User: The target is a Rieske domain-containing protein from Alcanivorax: MFHRLVRTMDLYDGLRMPVRVGRDELLLIHEDGQTWLVQRRCPHADFPLDRCTVSGSQLRCPGHGMEFSLRTGQCLTASYRLEQYRIDYDGPWLGVEA

The starting antibody Fv, numbered sequentially along each chain, is: VH: QVQLVQSGAEVKKPGASVKVSCKASGYTFDYTPIHWVRQAPGQGLEWMGWIAFADGKTNYAQKVQGRVTMTADTSTSTAYMDLRSLRSDDTAVYYCARSYFDTGRIVWGQGTTVTVSS VL: DIVMTQTPLSLSVTPGQPASISCKSSQSALKSHELFTYYWYLQKPGQPPQLLIYELSNRDSGVPDRFSGSGSGTDFTLKISRVEAEDVGIYYCMQALRVPLTFGQGTKVEIK

Backbone model:
């Protein structure tokens, strides 16, 4: 089932929007013309990623500074993995199949 | 219904500043940007920038970069556009606009006439 | 920046006759969802622009069904099947695909 998250025309660089899809608490991230959907909480210490910084397709958790590749989900310095979700489009909507 | 109500007309001299307000009445969604657009007399529409209420992030048109500051007050649902170092070619009607949260419709304020003359 | 080019810039129409306004974008809508970022506005004399068509082809509330929008790629069209006196004003296309938002130059529609 397609879950509508946001209109594509309303995406802006720096967007960090919490969303819920079924049981999953997720975070929609838009930066540098790219959009990602990830688990909302850092896998290291469960800190909310709502205020994460994103540069060069890397995400930095605001809690303890853990860094993750948004390309692969892999933590840069440890064995943690950031869960990522595939986004898709339906008309003007950006969303996720669940 | 969402309505955008703007502050009243202003008459300014070259070199002065103007601050236009845009109050959203009804429900607003903080993740939807407010855009500012102006129209000089007898001319087309020109985008000036946007501000997002959720985090105060802004993006400004190159032509006005350095002279404009856009701010937002989420407690009053009001956006502001401050344009400094006014020139005669800043004479225009200034509009705020945002997408209508449910449908992608874009709602415009009634406009604020700013006249810059010596 | 995306340039929106409107034609014609002026149109004089006999009441009851059709009218067609074209808008060409300097960048193609490459993915199907990108088509939903095109809008049409009517600005009547002394008034702010009023929305006619949003997201390519949807009529705004209260807009008569004689107005229709369509398009693909770079080419977008507003059609008025039967022009009425209340339709006079300046019509603008707008793109919301990329910042900055950009507008066509406007098409002034007058009654003959």

Model: All structures and binding outcomes here are computed predictions, and none is measured in an assay.

User: In the first trial, is binding preserved, improved or reduced following H:A52Y?

Model: Greatly reduced, the prediction says. H:A52 (H: marks the heavy chain, L: the light, and target residues have no prefix) sits in CDR-H2 against Y12. With tyrosine there, the antibody cannot be placed reliably, which suggests too little room for a large ring.

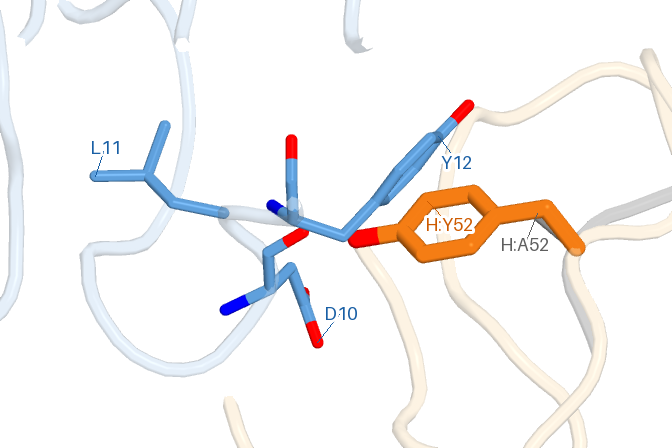
H:A52Y laid onto the earlier pose near D10, L11 and Y12, with the old side chain gray, the new one orange and target residues blue. Here and below, any dashes link polar atoms that lie close in one sampled model; the text follows the consensus of the predictions, so the two can differ.

User: Predict the outcome of L:H33M on complex formation.

Model: Complex formation is predicted to be strongly disfavoured. L:H33 in CDR-L1 rests against Y89, whereas methionine yields no dependable binding arrangement. A flexible chain may be a poor substitute for a flat ring beside this tyrosine.

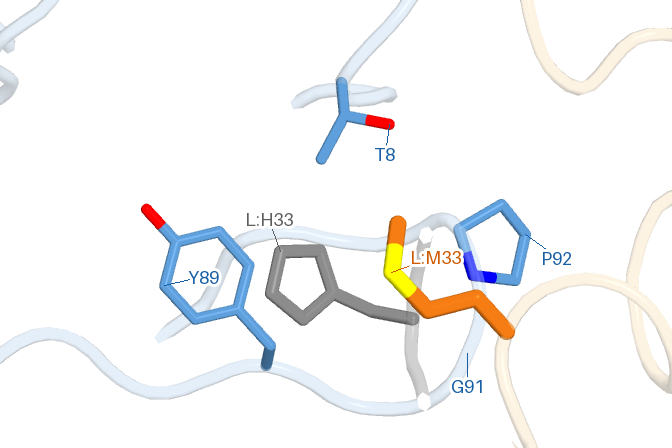
L:H33M with target T8, Y89, G91 and P92.

User: How does H:F101H affect recognition of the target?

Model: Predicted recognition improves greatly, and this variant becomes the current lead. H:F101 in CDR-H3 only grazes R7, while histidine lies against W93 and hydrogen-bonds to R7 through its own backbone. The smaller, more polar ring probably lets the loop settle closer.

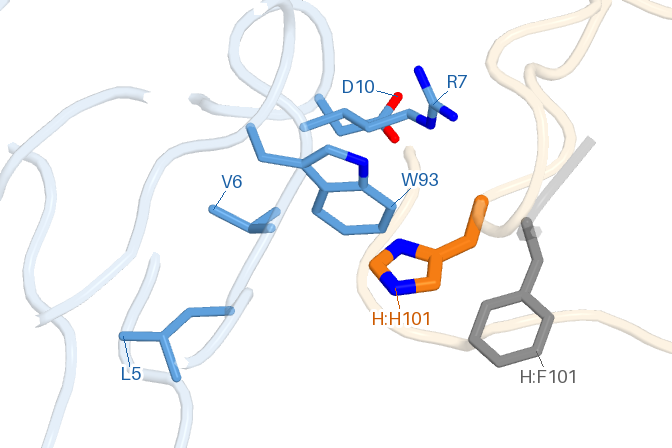
H:F101H with target R7, D10 and W93.

User: Characterise the effect of H:K57R on the current lead.

Model: Unfavourable: predicted binding suffers badly. H:K57 in CDR-H2 touches G14. Arginine keeps that contact and hydrogen-bonds to the G14 backbone, so the contacts do not explain the drop. Lysine stays.

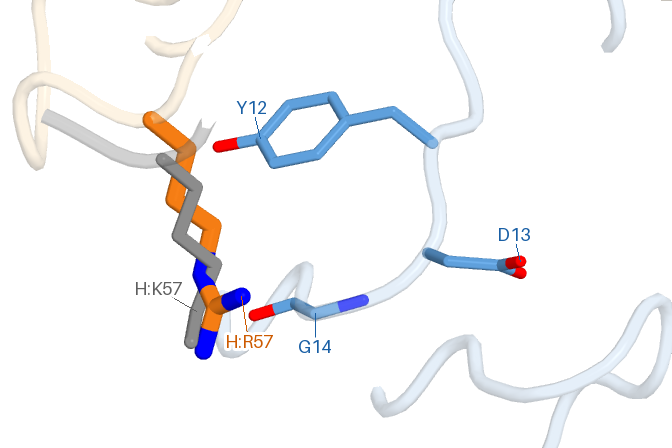
H:K57R with target Y12, D13 and G14.

User: Say what L:F36Y does to the interaction.

Model: It is predicted to loosen it, so it is dropped. Either ring at this CDR-L1 position lies on G91 and P92, but with tyrosine, H:F29 loses M17 and H:H101 loses W93. The added hydroxyl may disturb the fit indirectly.

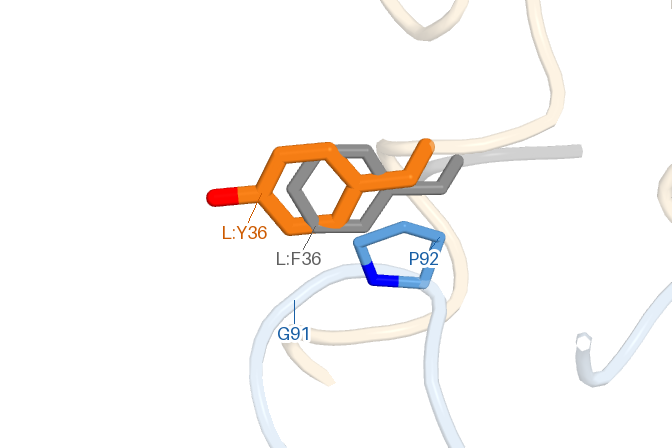
L:F36Y with target G91 and P92.

User: Is binding preserved, improved or reduced following H:Y31E?

Model: Predicted binding is sharply reduced. H:Y31 in CDR-H1 covers L15, M17 and P18, and glutamate leaves the complex without a reliable structure. A charged carboxylate is likely a poor partner for this nonpolar patch.

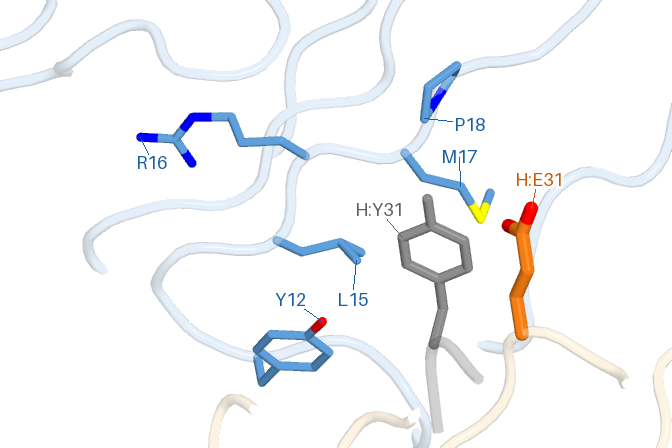
H:Y31E with target L15, M17 and P18.

User: Predict how H:D55K affects complex formation.

Model: It is predicted to be heavily disfavoured. H:D55 in CDR-H2 hydrogen-bonds to Y12. Lysine gives that up, touching G14 and forming a salt bridge with target E31, but also approaching the positive R16.

The antibody shifts. H:Y31 leaves L15 and bonds to Y12 through its backbone, H:K57 moves from G14 to Y12, H:H35 bonds to D10, and H:S99 loses M9. The new contacts apparently cannot offset the lost ones and the charge repulsion.

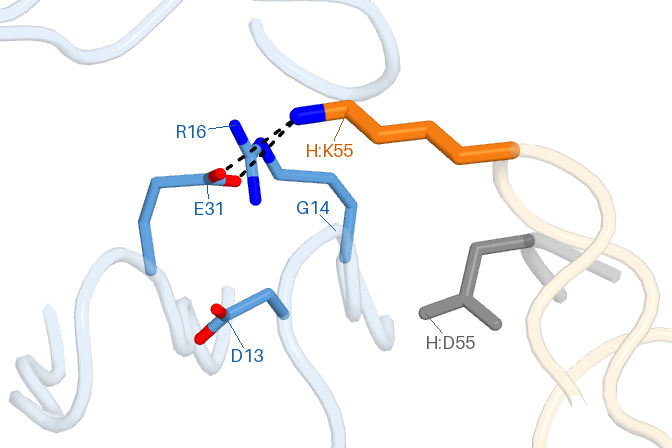
H:D55K, with the old binder laid onto the new pose, near target G14, R16 and E31.

User: With H:F101H in place, what does L:H33M do to recognition?

Model: Recognition again suffers severely in the prediction. L:H33 now contacts T8 as well as Y89, and methionine again leaves the placement uncertain. The histidine seems to matter in both backgrounds.

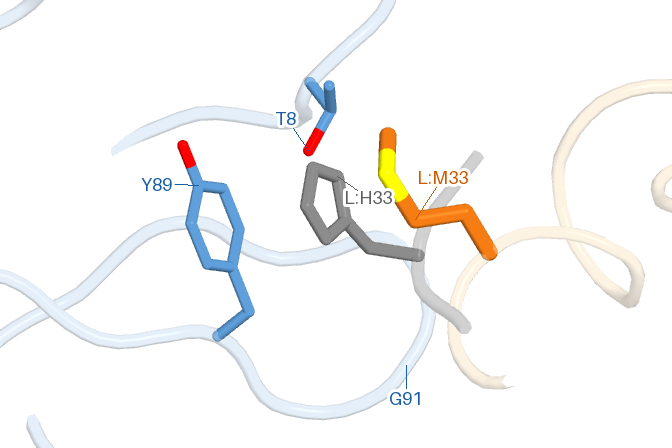
L:H33M laid onto the earlier pose near target T8, Y89 and G91.

User: Characterise the effect of H:W50Y on binding.

Model: Neutral: predicted binding is about unaltered, and the current lead stands. Both rings at this CDR-H2 position meet Y12, and with tyrosine, H:D55 and H:K57 also close in on it. Their packing may compensate for the smaller ring.

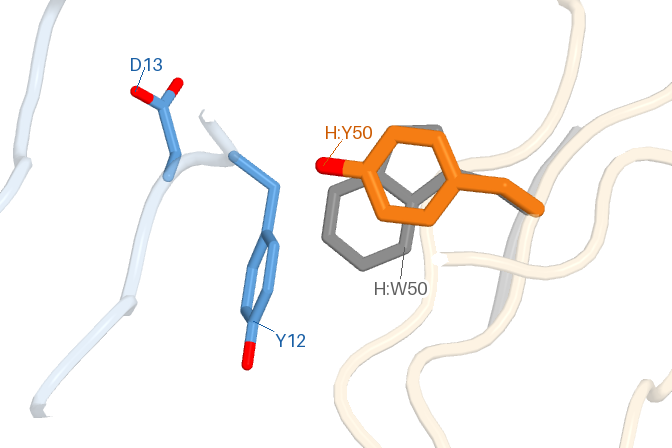
H:W50Y with target Y12 and D13.

User: Say what L:Y39G does to the interaction.

Model: It loosens the modelled interaction considerably. L:Y39 in CDR-L1 presses on M9, while glycine makes no lasting contact, probably leaving that hydrophobic side chain less enclosed.

Elsewhere, H:F29 loses M17, H:H101 loses W93 and H:D102 loses its backbone bond to R7. H:K57 gains Y12 and H:S99 bonds to R7, but H:R98 brings a like charge near that arginine.

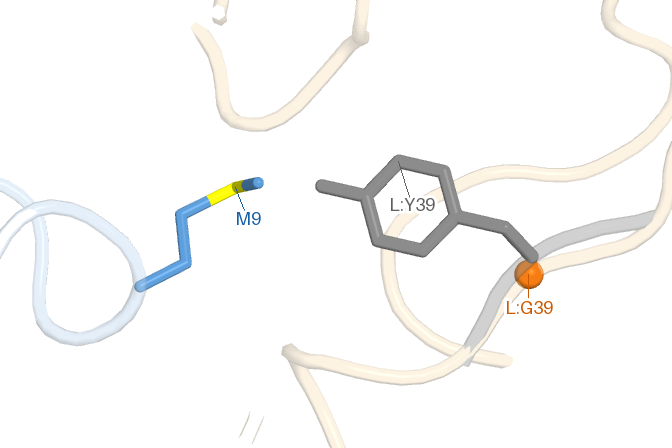
L:Y39G with target M9.

User: Is binding preserved, improved or reduced following H:T103W?

Model: It is predicted to be much reduced. The backbone of H:T103 in CDR-H3 hydrogen-bonds to R7. Tryptophan merely brushes R7, and H:H101 loses W93. A side chain can affect a backbone bond by changing the loop's shape, which may be happening here.

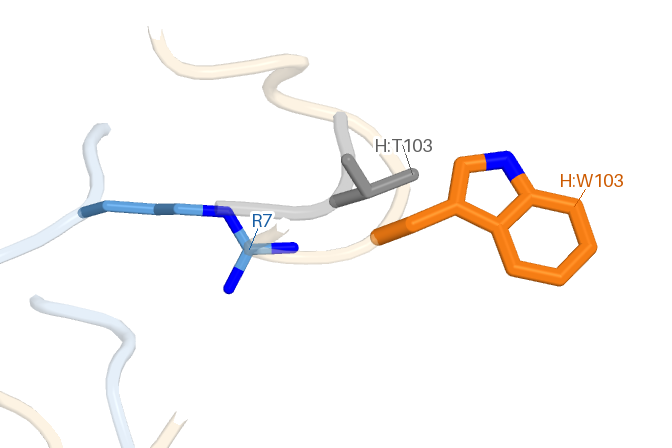
H:T103W with target R7.

User: Predict the outcome of H:S99T on complex formation.

Model: Complex formation is predicted to be disfavoured. H:S99 in CDR-H3 touches M9 and hydrogen-bonds to D10. Threonine keeps both and adds packing against D10, so the contacts offer no clear cause, though the extra methyl may crowd the site.

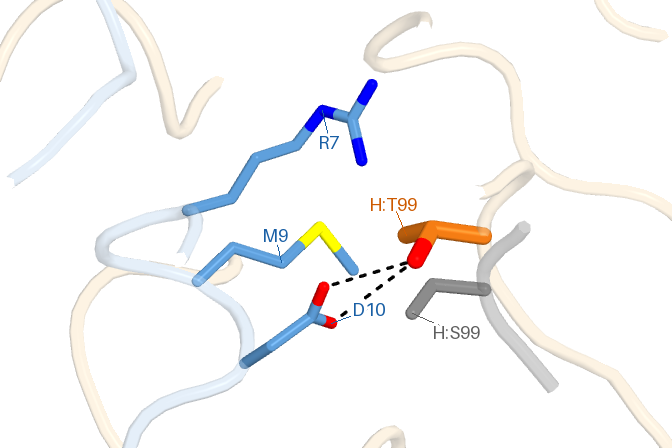
H:S99T with target R7, M9 and D10.

User: Help me understand the effect of L:E55D on recognition.

Model: Predicted recognition suffers greatly. L:E55 in CDR-L2 forms a salt bridge with R7 and touches P92. Aspartate keeps only the P92 contact, presumably because it is one carbon too short to reach R7. The H:D102 backbone bond to R7 also goes, as do the contacts of H:H101 with W93 and H:F29 with M17.

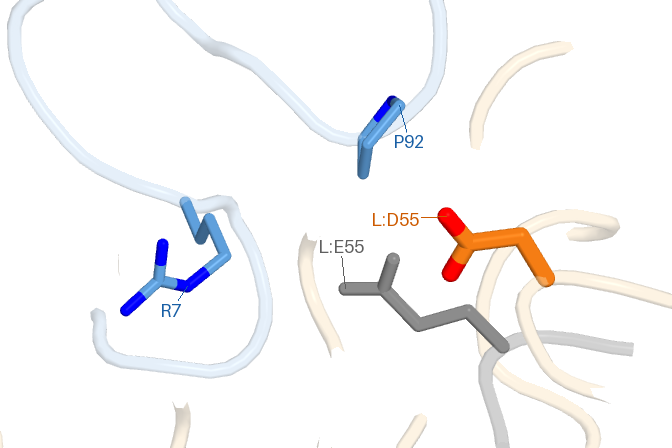
L:E55D with target R7 and P92.

User: Characterise the effect of H:Y31M on binding.

Model: Unfavourable: binding is expected to fall steeply. Tyrosine spans L15, M17 and P18, while methionine, like glutamate, gives no trustworthy complex. Hydrophobicity alone seems insufficient, and the patch probably prefers a broad aromatic face.

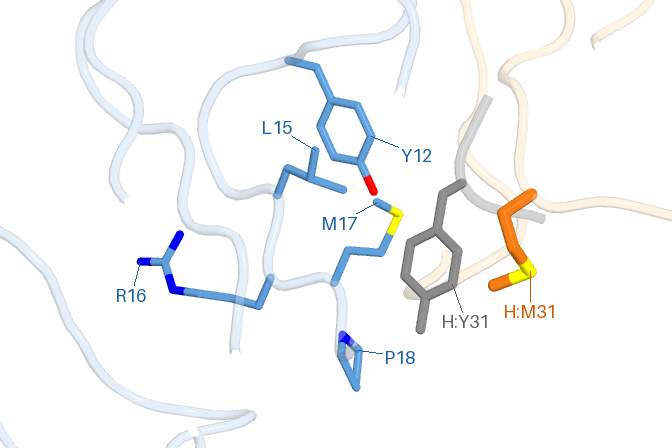
H:Y31M with target L15, M17 and P18.

User: Say what H:T103I does to the interaction.

Model: It is predicted to loosen it a great deal. Isoleucine only skims R7 and W93. The backbone bonds to R7 from this position and H:D102 disappear, although H:S99 gains a hydrogen bond to it. Isoleucine is branched like threonine, so this result and the tryptophan one suggest that the loop needs threonine's small size or its hydroxyl.

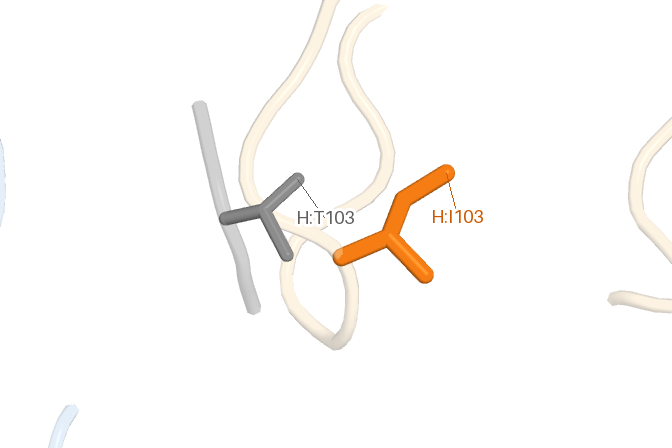
H:T103I, with the old binder laid onto the new pose.

User: Is binding preserved, improved or reduced following H:W50M?

Model: Improved, by prediction, and the mutation joins H:F101H in the current lead. Methionine keeps tryptophan's contact with Y12. H:K57 shifts its packing from G14 to Y12, and H:F29 loses M17. A flexible side chain may fit around Y12 better than either ring, though the contacts do not settle this.

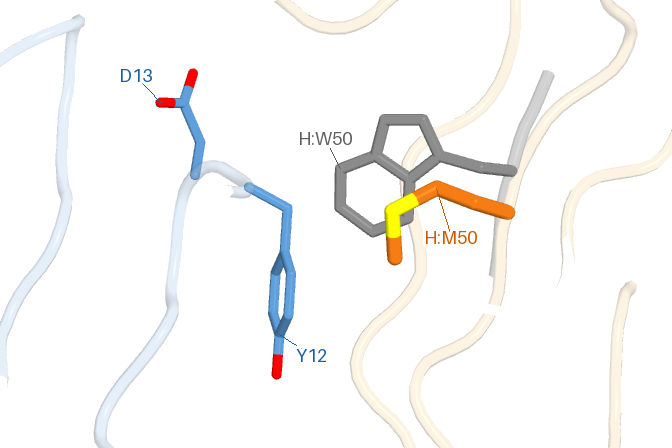
H:W50M with target Y12 and D13.

User: Predict the outcome of L:F36Y on complex formation in this background.

Model: It is predicted to leave complex formation essentially unaffected, so phenylalanine stays. Both rings cover G91 and P92, and this time nothing is lost elsewhere. The cost of the hydroxyl appears to depend on the rest of the design.

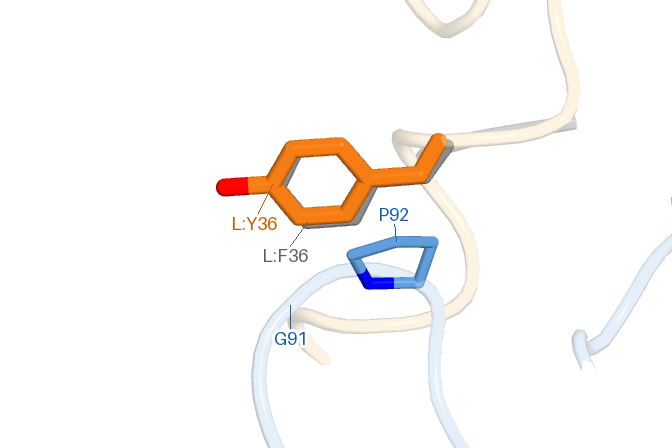
L:F36Y with target G91 and P92.

User: How does H:K57R affect recognition by the current lead?

Model: Predicted recognition looks essentially the same, and lysine is kept. H:K57 lies against Y12 and hydrogen-bonds to the G14 backbone. Arginine touches both residues without that bond and comes near the positive R16. Its large earlier penalty is absent with H:W50M in place, so a mutation's effect need not transfer between backgrounds.

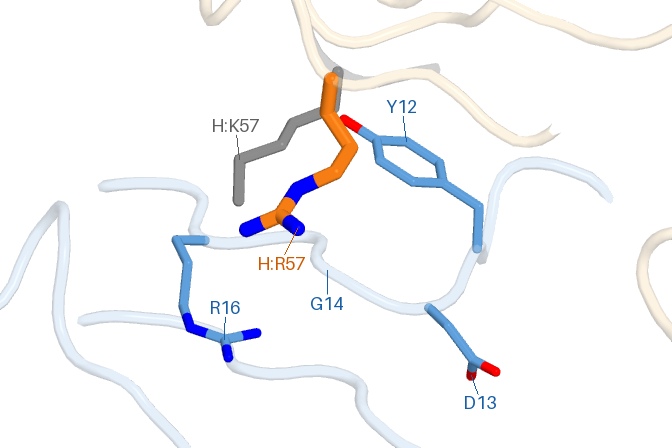
H:K57R with target Y12, G14 and R16.

User: Which design is best overall?

Model: H:W50M/H:F101H is predicted to bind far better than the start, with moderate confidence in its modelled interface. Its sequence is: VH: QVQLVQSGAEVKKPGASVKVSCKASGYTFDYTPIHWVRQAPGQGLEWMGMIAFADGKTNYAQKVQGRVTMTADTSTSTAYMDLRSLRSDDTAVYYCARSYHDTGRIVWGQGTTVTVSS VL: DIVMTQTPLSLSVTPGQPASISCKSSQSALKSHELFTYYWYLQKPGQPPQLLIYELSNRDSGVPDRFSGSGSGTDFTLKISRVEAEDVGIYYCMQALRVPLTFGQGTKVEIK

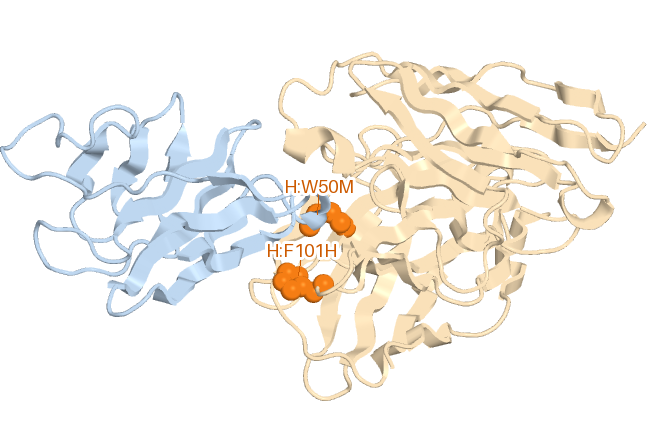
The whole final complex, with the target pale blue, the binder pale orange and the side chains of H:M50 and H:H101 as orange spheres.

User: What does this target want from a binder?

Model: Around R7, the predictions favour the long acidic side chain of L:E55 and backbone hydrogen bonds from H:H101, H:D102 and H:T103, with the histidine also meeting W93. M9 is enclosed by L:Y39, L:T37, L:A96, H:I106 and the small H:S99, which also bonds to D10.

Around Y12, they favour a small H:A52, a flexible, hydrophobic H:M50 and a hydrogen-bonding H:D55, supported by H:P33 and H:K57. Rings suit the remaining patches: H:Y31 on L15 and M17, L:H33 on T8 and Y89, and L:F36 on G91 and P92.

They argue against adding bulk at H:A52, H:S99 or H:T103, shortening L:E55, reversing the charge of H:D55, or removing the rings of H:Y31, L:H33 and L:Y39. H:K57R and L:F36Y are at best neutral for predicted binding.